The target was a bacterial protein of the polyketide cyclase / dehydrase and lipid transport family.

Target sequence: MKARKYTVAGVPDDSTAGAESSTISGKRALPALLPPTSENRMTMPTAESKAISISILRSLRDAYDFMARPDSFARWASGLGKPLGNDGTVWLFEGEGGPVKIRFTEPNAYGVLDHYVELPDGGEIYVPMRVISNGAGVEVQFTLFRVPGMTDEKFAADAQWVMRDLSKLKELLEAA

Starting minibinder: MSSSWYKEYKKFIKAVKKAKTSEEYYKLQEEVSKTFDKFMGLAMGRIAERYILRLIAEKLLKLQ

Structure prediction before any mutation:
């Protein structure tokens, strides 16, 4: 089973590679050859995370199909403008400074809704999201990663806004 | 309401690219956090802040 994964734009996530000695944490030391390009292979420390989830009384198929459509996505993810279309891989929405591009994982049977939000300069932020069965309904799961340098207050606030988006999603799905 | 998360985003990206020292990066980190408080109600504001902070963190890691 393979979720489609992108490294963050301009960043590695080719996972650091190499021969790990007895200290696997030495991955950055692994290559016998660390040519000038080692700075292109960023290995960020494991971040603090919050698991954020919400239970929704809809079938897995209905929830997944709703969340996997651009026109539905804009209705609950706060701050996105109108959908402008998609090419099957990248979804476009109105935004300040031009279209906002969001690239979702391919349709799948595993409830994976991971996506990457592109910034105007080509940067990307990974947003992991899953939908799993919960009896007659589903559990929608969102993992929020604390970026190094983010204050406690900012991280907590970010999580609160994520929960508000998920609450809107619940409202839309349960009303349908 | 605020004039633009996008304007602030562009300013910070340019500043991060110009900065060279850890002191400059820590200062930018603090400034980004304060500036983006007003954009927390927008998903793109939160996304932009996360990306700028990650870029700063990457720069700091390279200096070590």
């Amino acid at each position: 089973m393979k979720a489609r994964k992108y490294t963050v734009a301009g960043v590695p996530d080719d996972s650091t590679a190499g021969a790990e000695s007895s200290t696997i944490s030495g991955k950055r030391a692994l290559p016998a050859l660390l040519p000038p390009t080692s700075e292109n292979r960023m290995t960020m420390p494991t971040a603090e995370s919050k698991a954020i989830s919400i239970s929704i009384l809809r079938s897995l198929r209905d929830a997944y199909d709703f969340m996997a459509r651009p026109d539905s996505f804009a209705r609950w993810a706060s701050g996105l403008g109108k959908p402008l279309g998609n090419d099957g891989t990248v979804w476009l929405f109105e935004g300040e400074g031009g279209p906002v591009k969001i690239r979702f994982t391919e349709p799948n049977a595993y409830g994976v809704l991971d996506h990457y939000v592109e910034l105007p300069d080509g940067g990307e932020i990974y947003v992991p999201m899953r939908v799993i069965s919960n009896g007659a309904g589903v559990e929608v799961q969102f993992t929020l990663f604390r970026v190094p340098g983010m204050t406690d207050e900012k991280f907590a606030a970010d999580a609160q806004w994520v929960m508000r988006d998920l609450s809107k999603l619940k409202e839309l799905l349960e009303a349908a | 309401m605020s004039s633009s998360w996008y304007k602030e985003y562009k300013k910070f990206i340019k500043a991060v690219k110009k900065a060279k020292t850890s002191e400059e990066y820590y200062k930018l980190q603090e400034e980004v956090s304060k500036t983006f408080d007003k954009f927390m109600g927008l998903a793109m504001g939160r996304i932009a802040e996360r990306y700028i902070l990650r870029l700063i963190a990457e720069k700091l890691l390279k200096l070590q």

Every structure and outcome described here was computed rather than measured, so all statements about binding are predictions.

Trial 1, p.Ile13Val+p.Ala57Val, was level with the starting design by the score. Binder position 13 stayed at the fringe of target Asp121. In helix 3, the larger Val57 kept alanine's contact with target Pro148 and also reached target Met44, but the pair brought no benefit and was not kept.

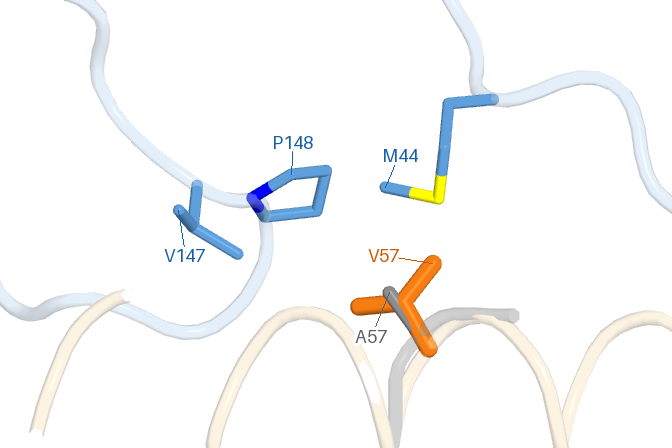
The p.Ala57Val replacement beside target Met44, Val147 and Pro148, with the old side chain gray, the new one orange and target residues blue. Throughout, dashed lines are the polar contacts of just the one model drawn; the text counts only contacts that most of the models share.

In trial 2, p.Tyr6His+p.Arg46Tyr proved inferior by the score. Arg46, in binder helix 3, had formed salt bridges with target Asp158 and Asp165 and leaned against Trp161. Tyrosine touched target Leu144 and Asp158 but had no charge to offer the acids. In helix 1, the smaller His6 lost touch with target Glu96, so either replacement could have been responsible.

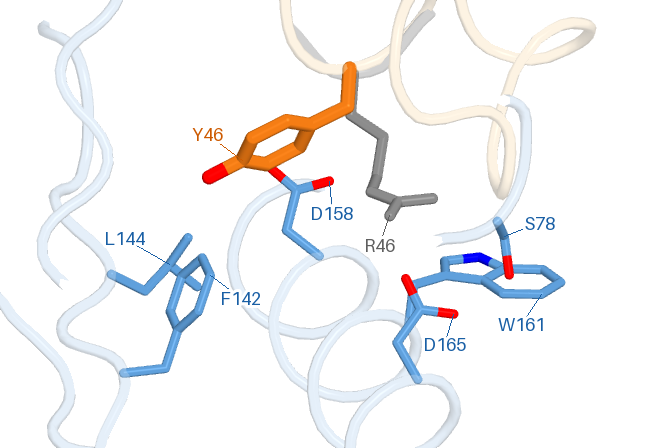
The p.Arg46Tyr replacement with target Leu144, Asp158, Trp161 and Asp165.

Trial 3 made p.Met44Trp+p.Ala48Gln in helix 3, and the result was inferior. Binder Met44 had rested on target Val100 and Val117. Tryptophan kept Val100 and hydrogen-bonded to the backbone of target Gly79, but left Val117. Gln48 settled against target Leu119, possibly a poor setting for a polar amide. Binder Met40 also lost some contact.

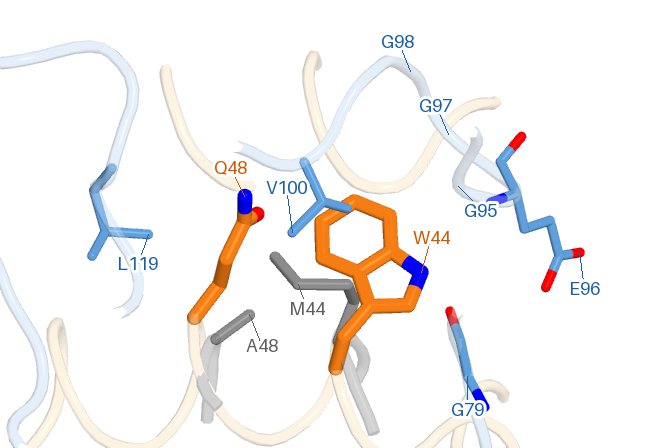
The p.Met44Trp+p.Ala48Gln replacements near target Gly79, Val100 and Leu119.

The score put trial 4, p.Arg46His+p.Lys62Leu, down as inferior. His46 still touched target Trp161 and hydrogen-bonded to Asp158, but this shorter, mostly neutral side chain made no salt bridges. Leu62 gave up lysine's contact with target Met42, and binder Met40 lost much of its hold on the target helix bearing Trp161.

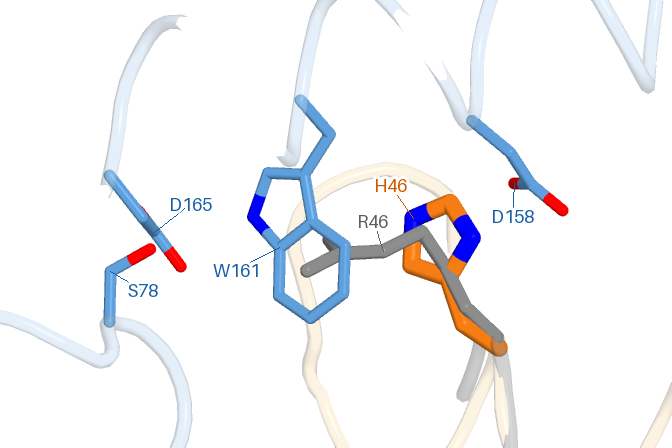
The p.Arg46His replacement with target Asp158, Trp161 and Asp165.

Trial 5, p.Gln29Glu+p.Leu61Trp, left the score essentially unchanged. Glu29, in binder helix 2, lay against target Gly149 as glutamine had. Near the end of helix 3, Leu61 had only grazed the target, whereas tryptophan spread over its Ala32, Pro36, Met44 and Pro45. That loop may have been too flexible to reward the extra contact.

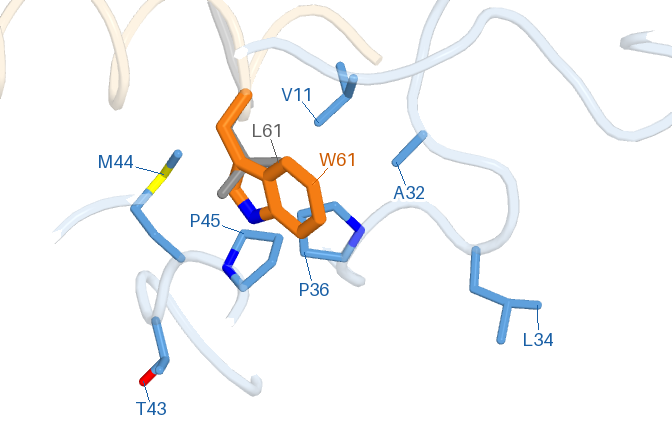
The p.Leu61Trp replacement near target Ala32, Pro36, Met44 and Pro45, with the old binder laid onto the new pose.

With p.Asp37Glu+p.Met44Trp, trial 6 was neither superior nor inferior. The longer Glu37, in helix 2, lost aspartate's salt bridge to target Lys154. Trp44 again bonded to the backbone of target Gly79, this time keeping both Val100 and Val117. Tryptophan could apparently be accommodated, which cast some suspicion on Gln48 in trial 3.

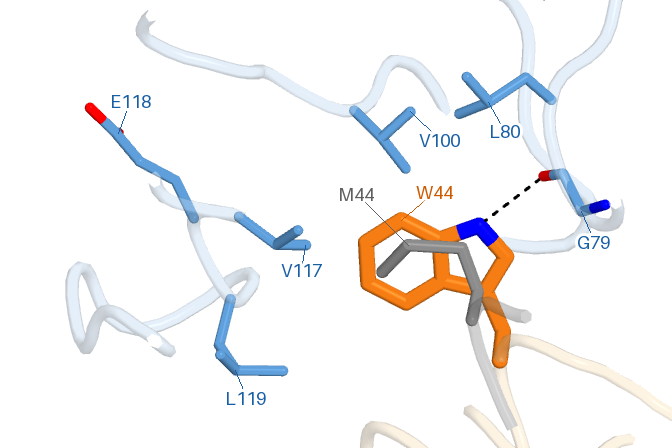
The p.Met44Trp replacement with target Gly79, Val100 and Val117.

Trial 7 introduced p.Trp5Lys+p.Asp37Asn and was inferior by the score. Trp5, in helix 1, had hydrogen-bonded to target Glu96 and covered Pro120. Lysine hardly engaged the target, and neighbouring binder Tyr6 slipped off target Glu96 and Gly97. Asn37 reduced the salt bridge with target Lys154 to a hydrogen bond. Since trial 6 had tolerated losing that bridge, the loosened helix 1 seemed the likelier cause.

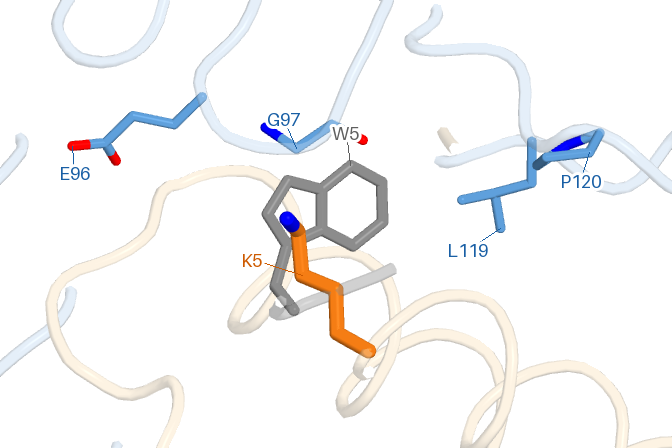
The p.Trp5Lys replacement near target Glu96, Gly97 and Pro120.

Trial 8, p.Gln29Glu+p.Leu61Tyr, came out about even. Glu29 added a salt bridge to target Arg4, and Tyr61 met target Leu30, Met44 and Pro45, while binder Met40 lost target Trp161. Again, an aromatic ring at position 61 enlarged the interface without a net gain, and the starting design remained the best design so far.

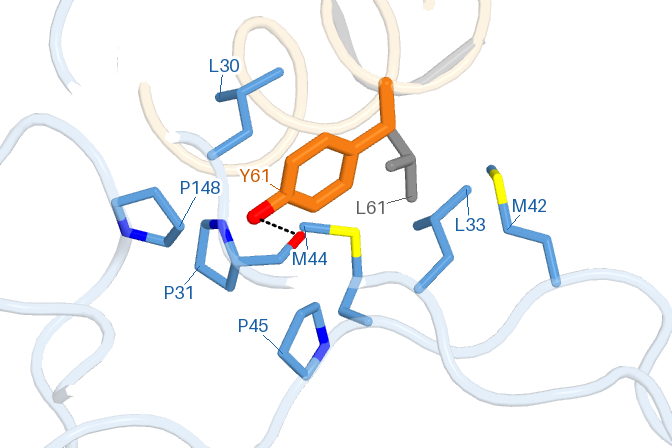
The p.Leu61Tyr replacement near target Leu30, Met44 and Pro45, with the old binder laid onto the new pose.

For trial 9, p.Arg46His+p.Ile47Asn gave an inferior score. Ile47, in helix 3, had sat in a hydrophobic patch formed by target Val117, Leu119 and Ile125. Asparagine lost Leu119 and placed an amide among side chains that could not hydrogen-bond to it, which was probably costly. His46 held only target Asp158, and the binder's pose shifted.

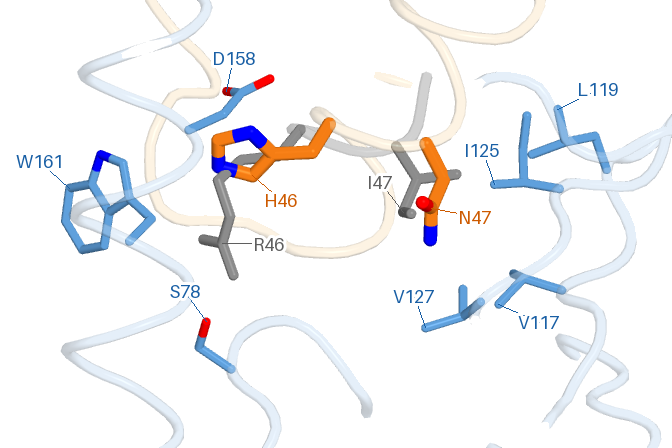
The p.Arg46His+p.Ile47Asn replacements with target Val117, Leu119, Ile125, Asp158 and Trp161.

Trial 10, p.Ser33Asn+p.Ile47Val, was superior by the score. In helix 2, Asn33 preserved serine's backbone hydrogen bond to target Lys154, added bonds to the backbone of target Gly149 and Thr151, and nestled against Thr151. Val47, smaller than isoleucine but still nonpolar, kept the whole hydrophobic patch. Binder Arg50 also gained a bond to the backbone of target Phe145. The new polar contacts offered a plausible explanation, though neither replacement was tested alone. Both were carried forward in the best design so far.

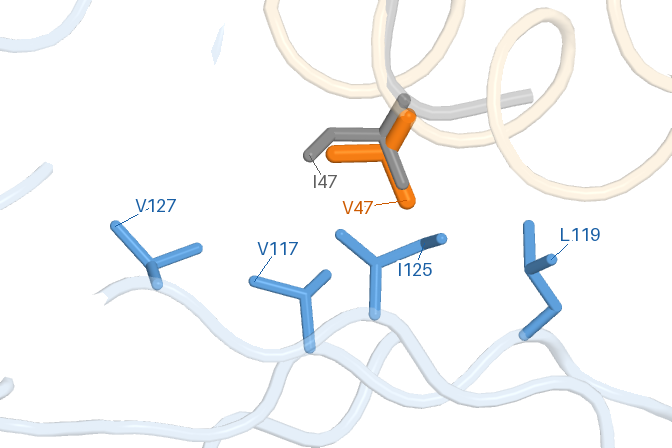
The p.Ile47Val replacement against target Val117, Leu119 and Ile125.

In trial 11, p.Arg54Leu+p.Leu61Glu made no real difference to the score. Position 54, in helix 3, exchanged a hydrogen bond to the backbone of target Glu124 for nonpolar contact with Val147, perhaps a fair trade. Glu61 drew back from target Met44, which leucine had touched in the best design so far.

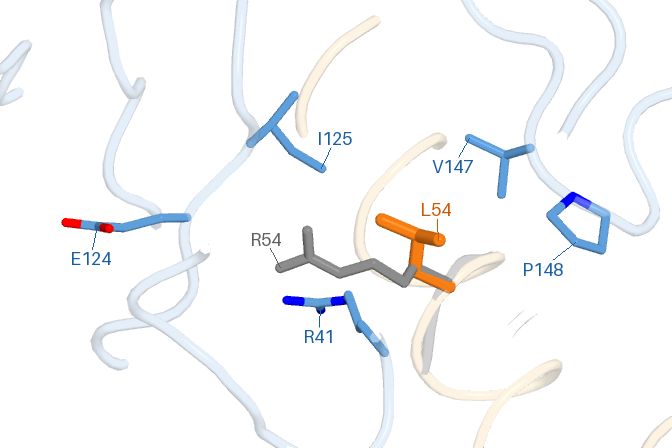
The p.Arg54Leu replacement near target Glu124 and Val147.

Trial 12 paired p.Phe36Leu+p.Arg50Gly and was far inferior. Binder position 36 only brushed target Lys154 before and after. Arg50, however, had laid its long side chain along target Ile125, Val147 and Met150, bonded to the backbone of Phe145 and formed a salt bridge with Asp158. Glycine removed nearly all of this and also tends to destabilize helices, making it the probable cause.

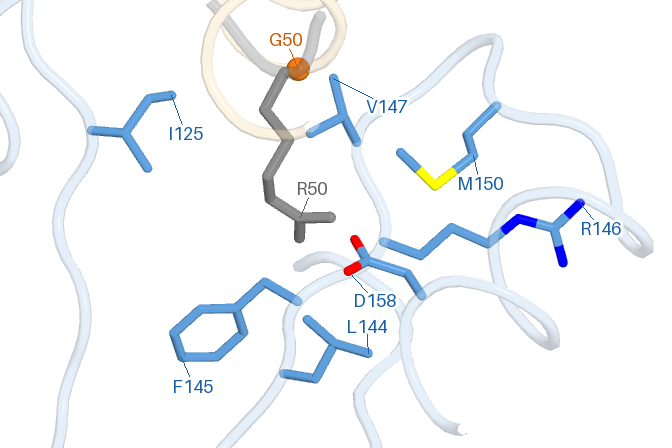
The p.Arg50Gly replacement with target Ile125, Phe145, Val147, Met150 and Asp158.

The score for trial 13, p.Trp5Tyr+p.Leu53Val, was comparable to that of the best design so far. Tyr5 let go of target Glu96 and Pro120, while Val53, in helix 3, kept target Val147 and swapped Met150 for Gly149. Binder Asn33 lost its bonds to target Gly149 and Thr151. The contacts did not explain why these losses cost so little, and they weakened the case for Trp5 or those bonds being essential.

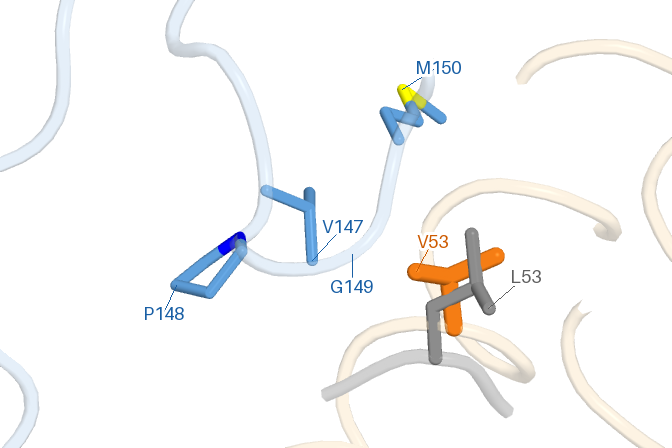
The p.Leu53Val replacement near target Val147, Gly149 and Met150.

Trial 14, p.Tyr9Phe+p.Arg54Ile, also tied. Lacking a hydroxyl, Phe9 in helix 1 lost the hydrogen bond to target Asp121, but its ring covered target Leu119, Pro120 and Asp121. Binder Tyr51 picked up a bond to that aspartate, possibly compensating. Ile54 touched target Val147, as leucine had.

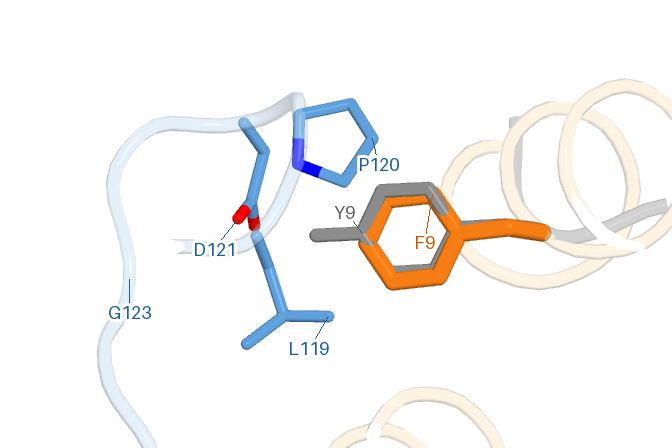
The p.Tyr9Phe replacement beside target Leu119, Pro120 and Asp121.

By the score, trial 15's p.Gln29Tyr+p.Met40Tyr was far inferior. Met40, in the binder loop before helix 3, had fitted against target Lys154, Ala157, Asp158 and Trp161. Tyrosine made hydrogen bonds to Lys154 and Asp158 but lost Trp161, suggesting that a rigid ring suited this site less well than flexible methionine. Tyr29 added contact with target Pro148, while binder Asn33 lost target Thr151 and binder Ala43 lost its backbone bond to target Ser78. Either tyrosine could have contributed.

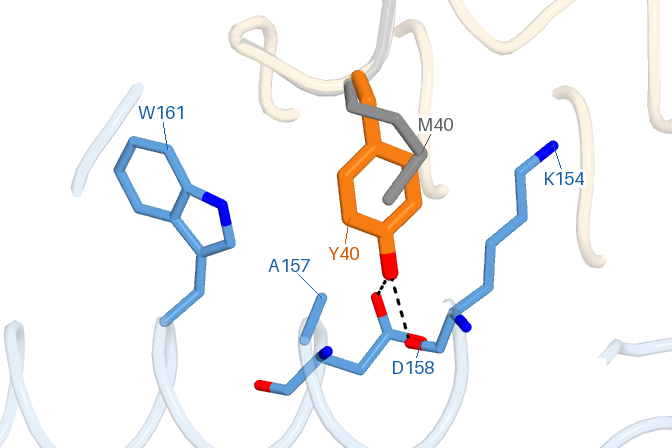
The p.Met40Tyr replacement with target Lys154, Ala157, Asp158 and Trp161, with the old binder laid onto the new pose.

Trial 16, p.Leu42Gly+p.Arg46Glu, scored as inferior. Binder loop position 42 had little target contact either way, though glycine may have loosened the loop. Glu46 lost the salt bridges and the contact with target Trp161, and put a negative charge beside target Asp158, where repulsion was to be expected.

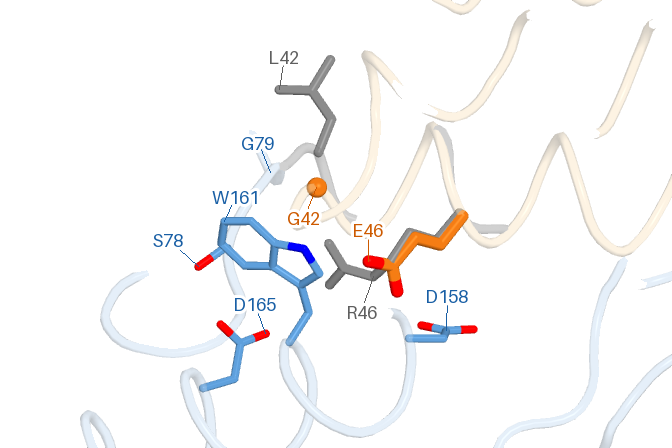
The p.Leu42Gly+p.Arg46Glu replacements near target Ser78, Gly79, Asp158, Trp161 and Asp165.

In trial 17, p.Ala43Leu+p.Arg54Leu was superior by the score, and both replacements were kept. At the start of helix 3, Ala43 had offered only a backbone bond to target Ser78. Leucine bonded instead to target Gly79 and reached the hydrophobic side chains of Leu80 and Val117. Leu54 again traded target Glu124 for Val147. Because it had brought no gain alongside Glu61 in trial 11, Leu43 was the likelier source of improvement. Notably, binder Arg46 gave up its salt bridges and bonded to the backbone of target Ser78 while staying on Trp161, so those bridges were evidently dispensable here.

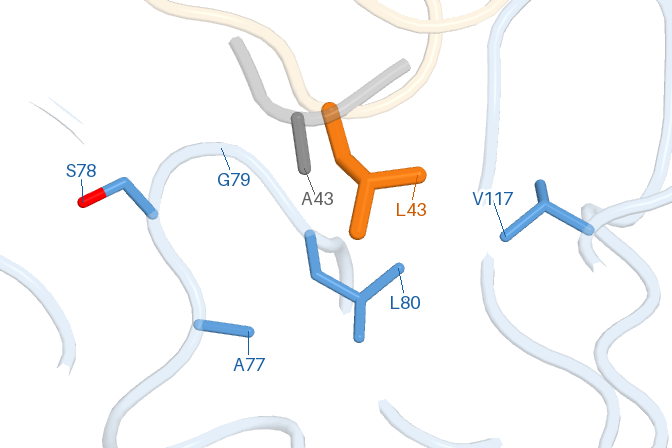
The p.Ala43Leu replacement with target Ser78, Gly79, Leu80 and Val117.

The best design overall carried p.Ser33Asn+p.Ala43Leu+p.Ile47Val+p.Arg54Leu. It was superior to the start by the score, and its interface was predicted with confidence.

Final sequence: MSSSWYKEYKKFIKAVKKAKTSEEYYKLQEEVNKTFDKFMGLLMGRVAERYILLLIAEKLLKLQ

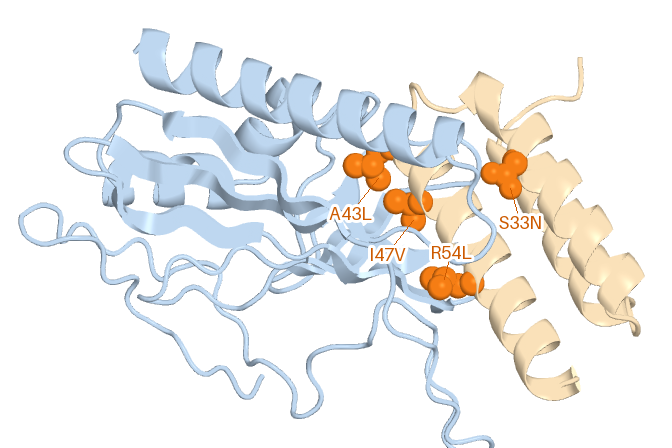
The whole final complex, with the target pale blue, the binder pale orange and side chains that differ from the start as orange spheres.

The predictions favored an interface centred on binder helix 3 and the loop before it. They favored leucine at 43 and a compact nonpolar residue at 47, covering target Leu80, Val117, Leu119 and Ile125, with flexible Met40 against target Trp161. Arg50 appeared to be a key anchor, combining nonpolar contact, a backbone bond and a salt bridge to target Asp158. Arginine was also preferred at 46, perhaps for its reach as much as its charge, since every design that replaced it was inferior. Around this core, the predictions supported Asn33 beside target Gly149 and Thr151 and aromatic residues in helix 1 near target Pro120, while binder positions 54, 57 and 61 tolerated variety.

Although replacements were only tested in pairs, the predictions argued against glycine at 50, tyrosine at 40, lysine at 5, an acid facing target Asp158 and polar amides in the hydrophobic patch. Extra bulk at the far end of helix 3 brought no predicted gain.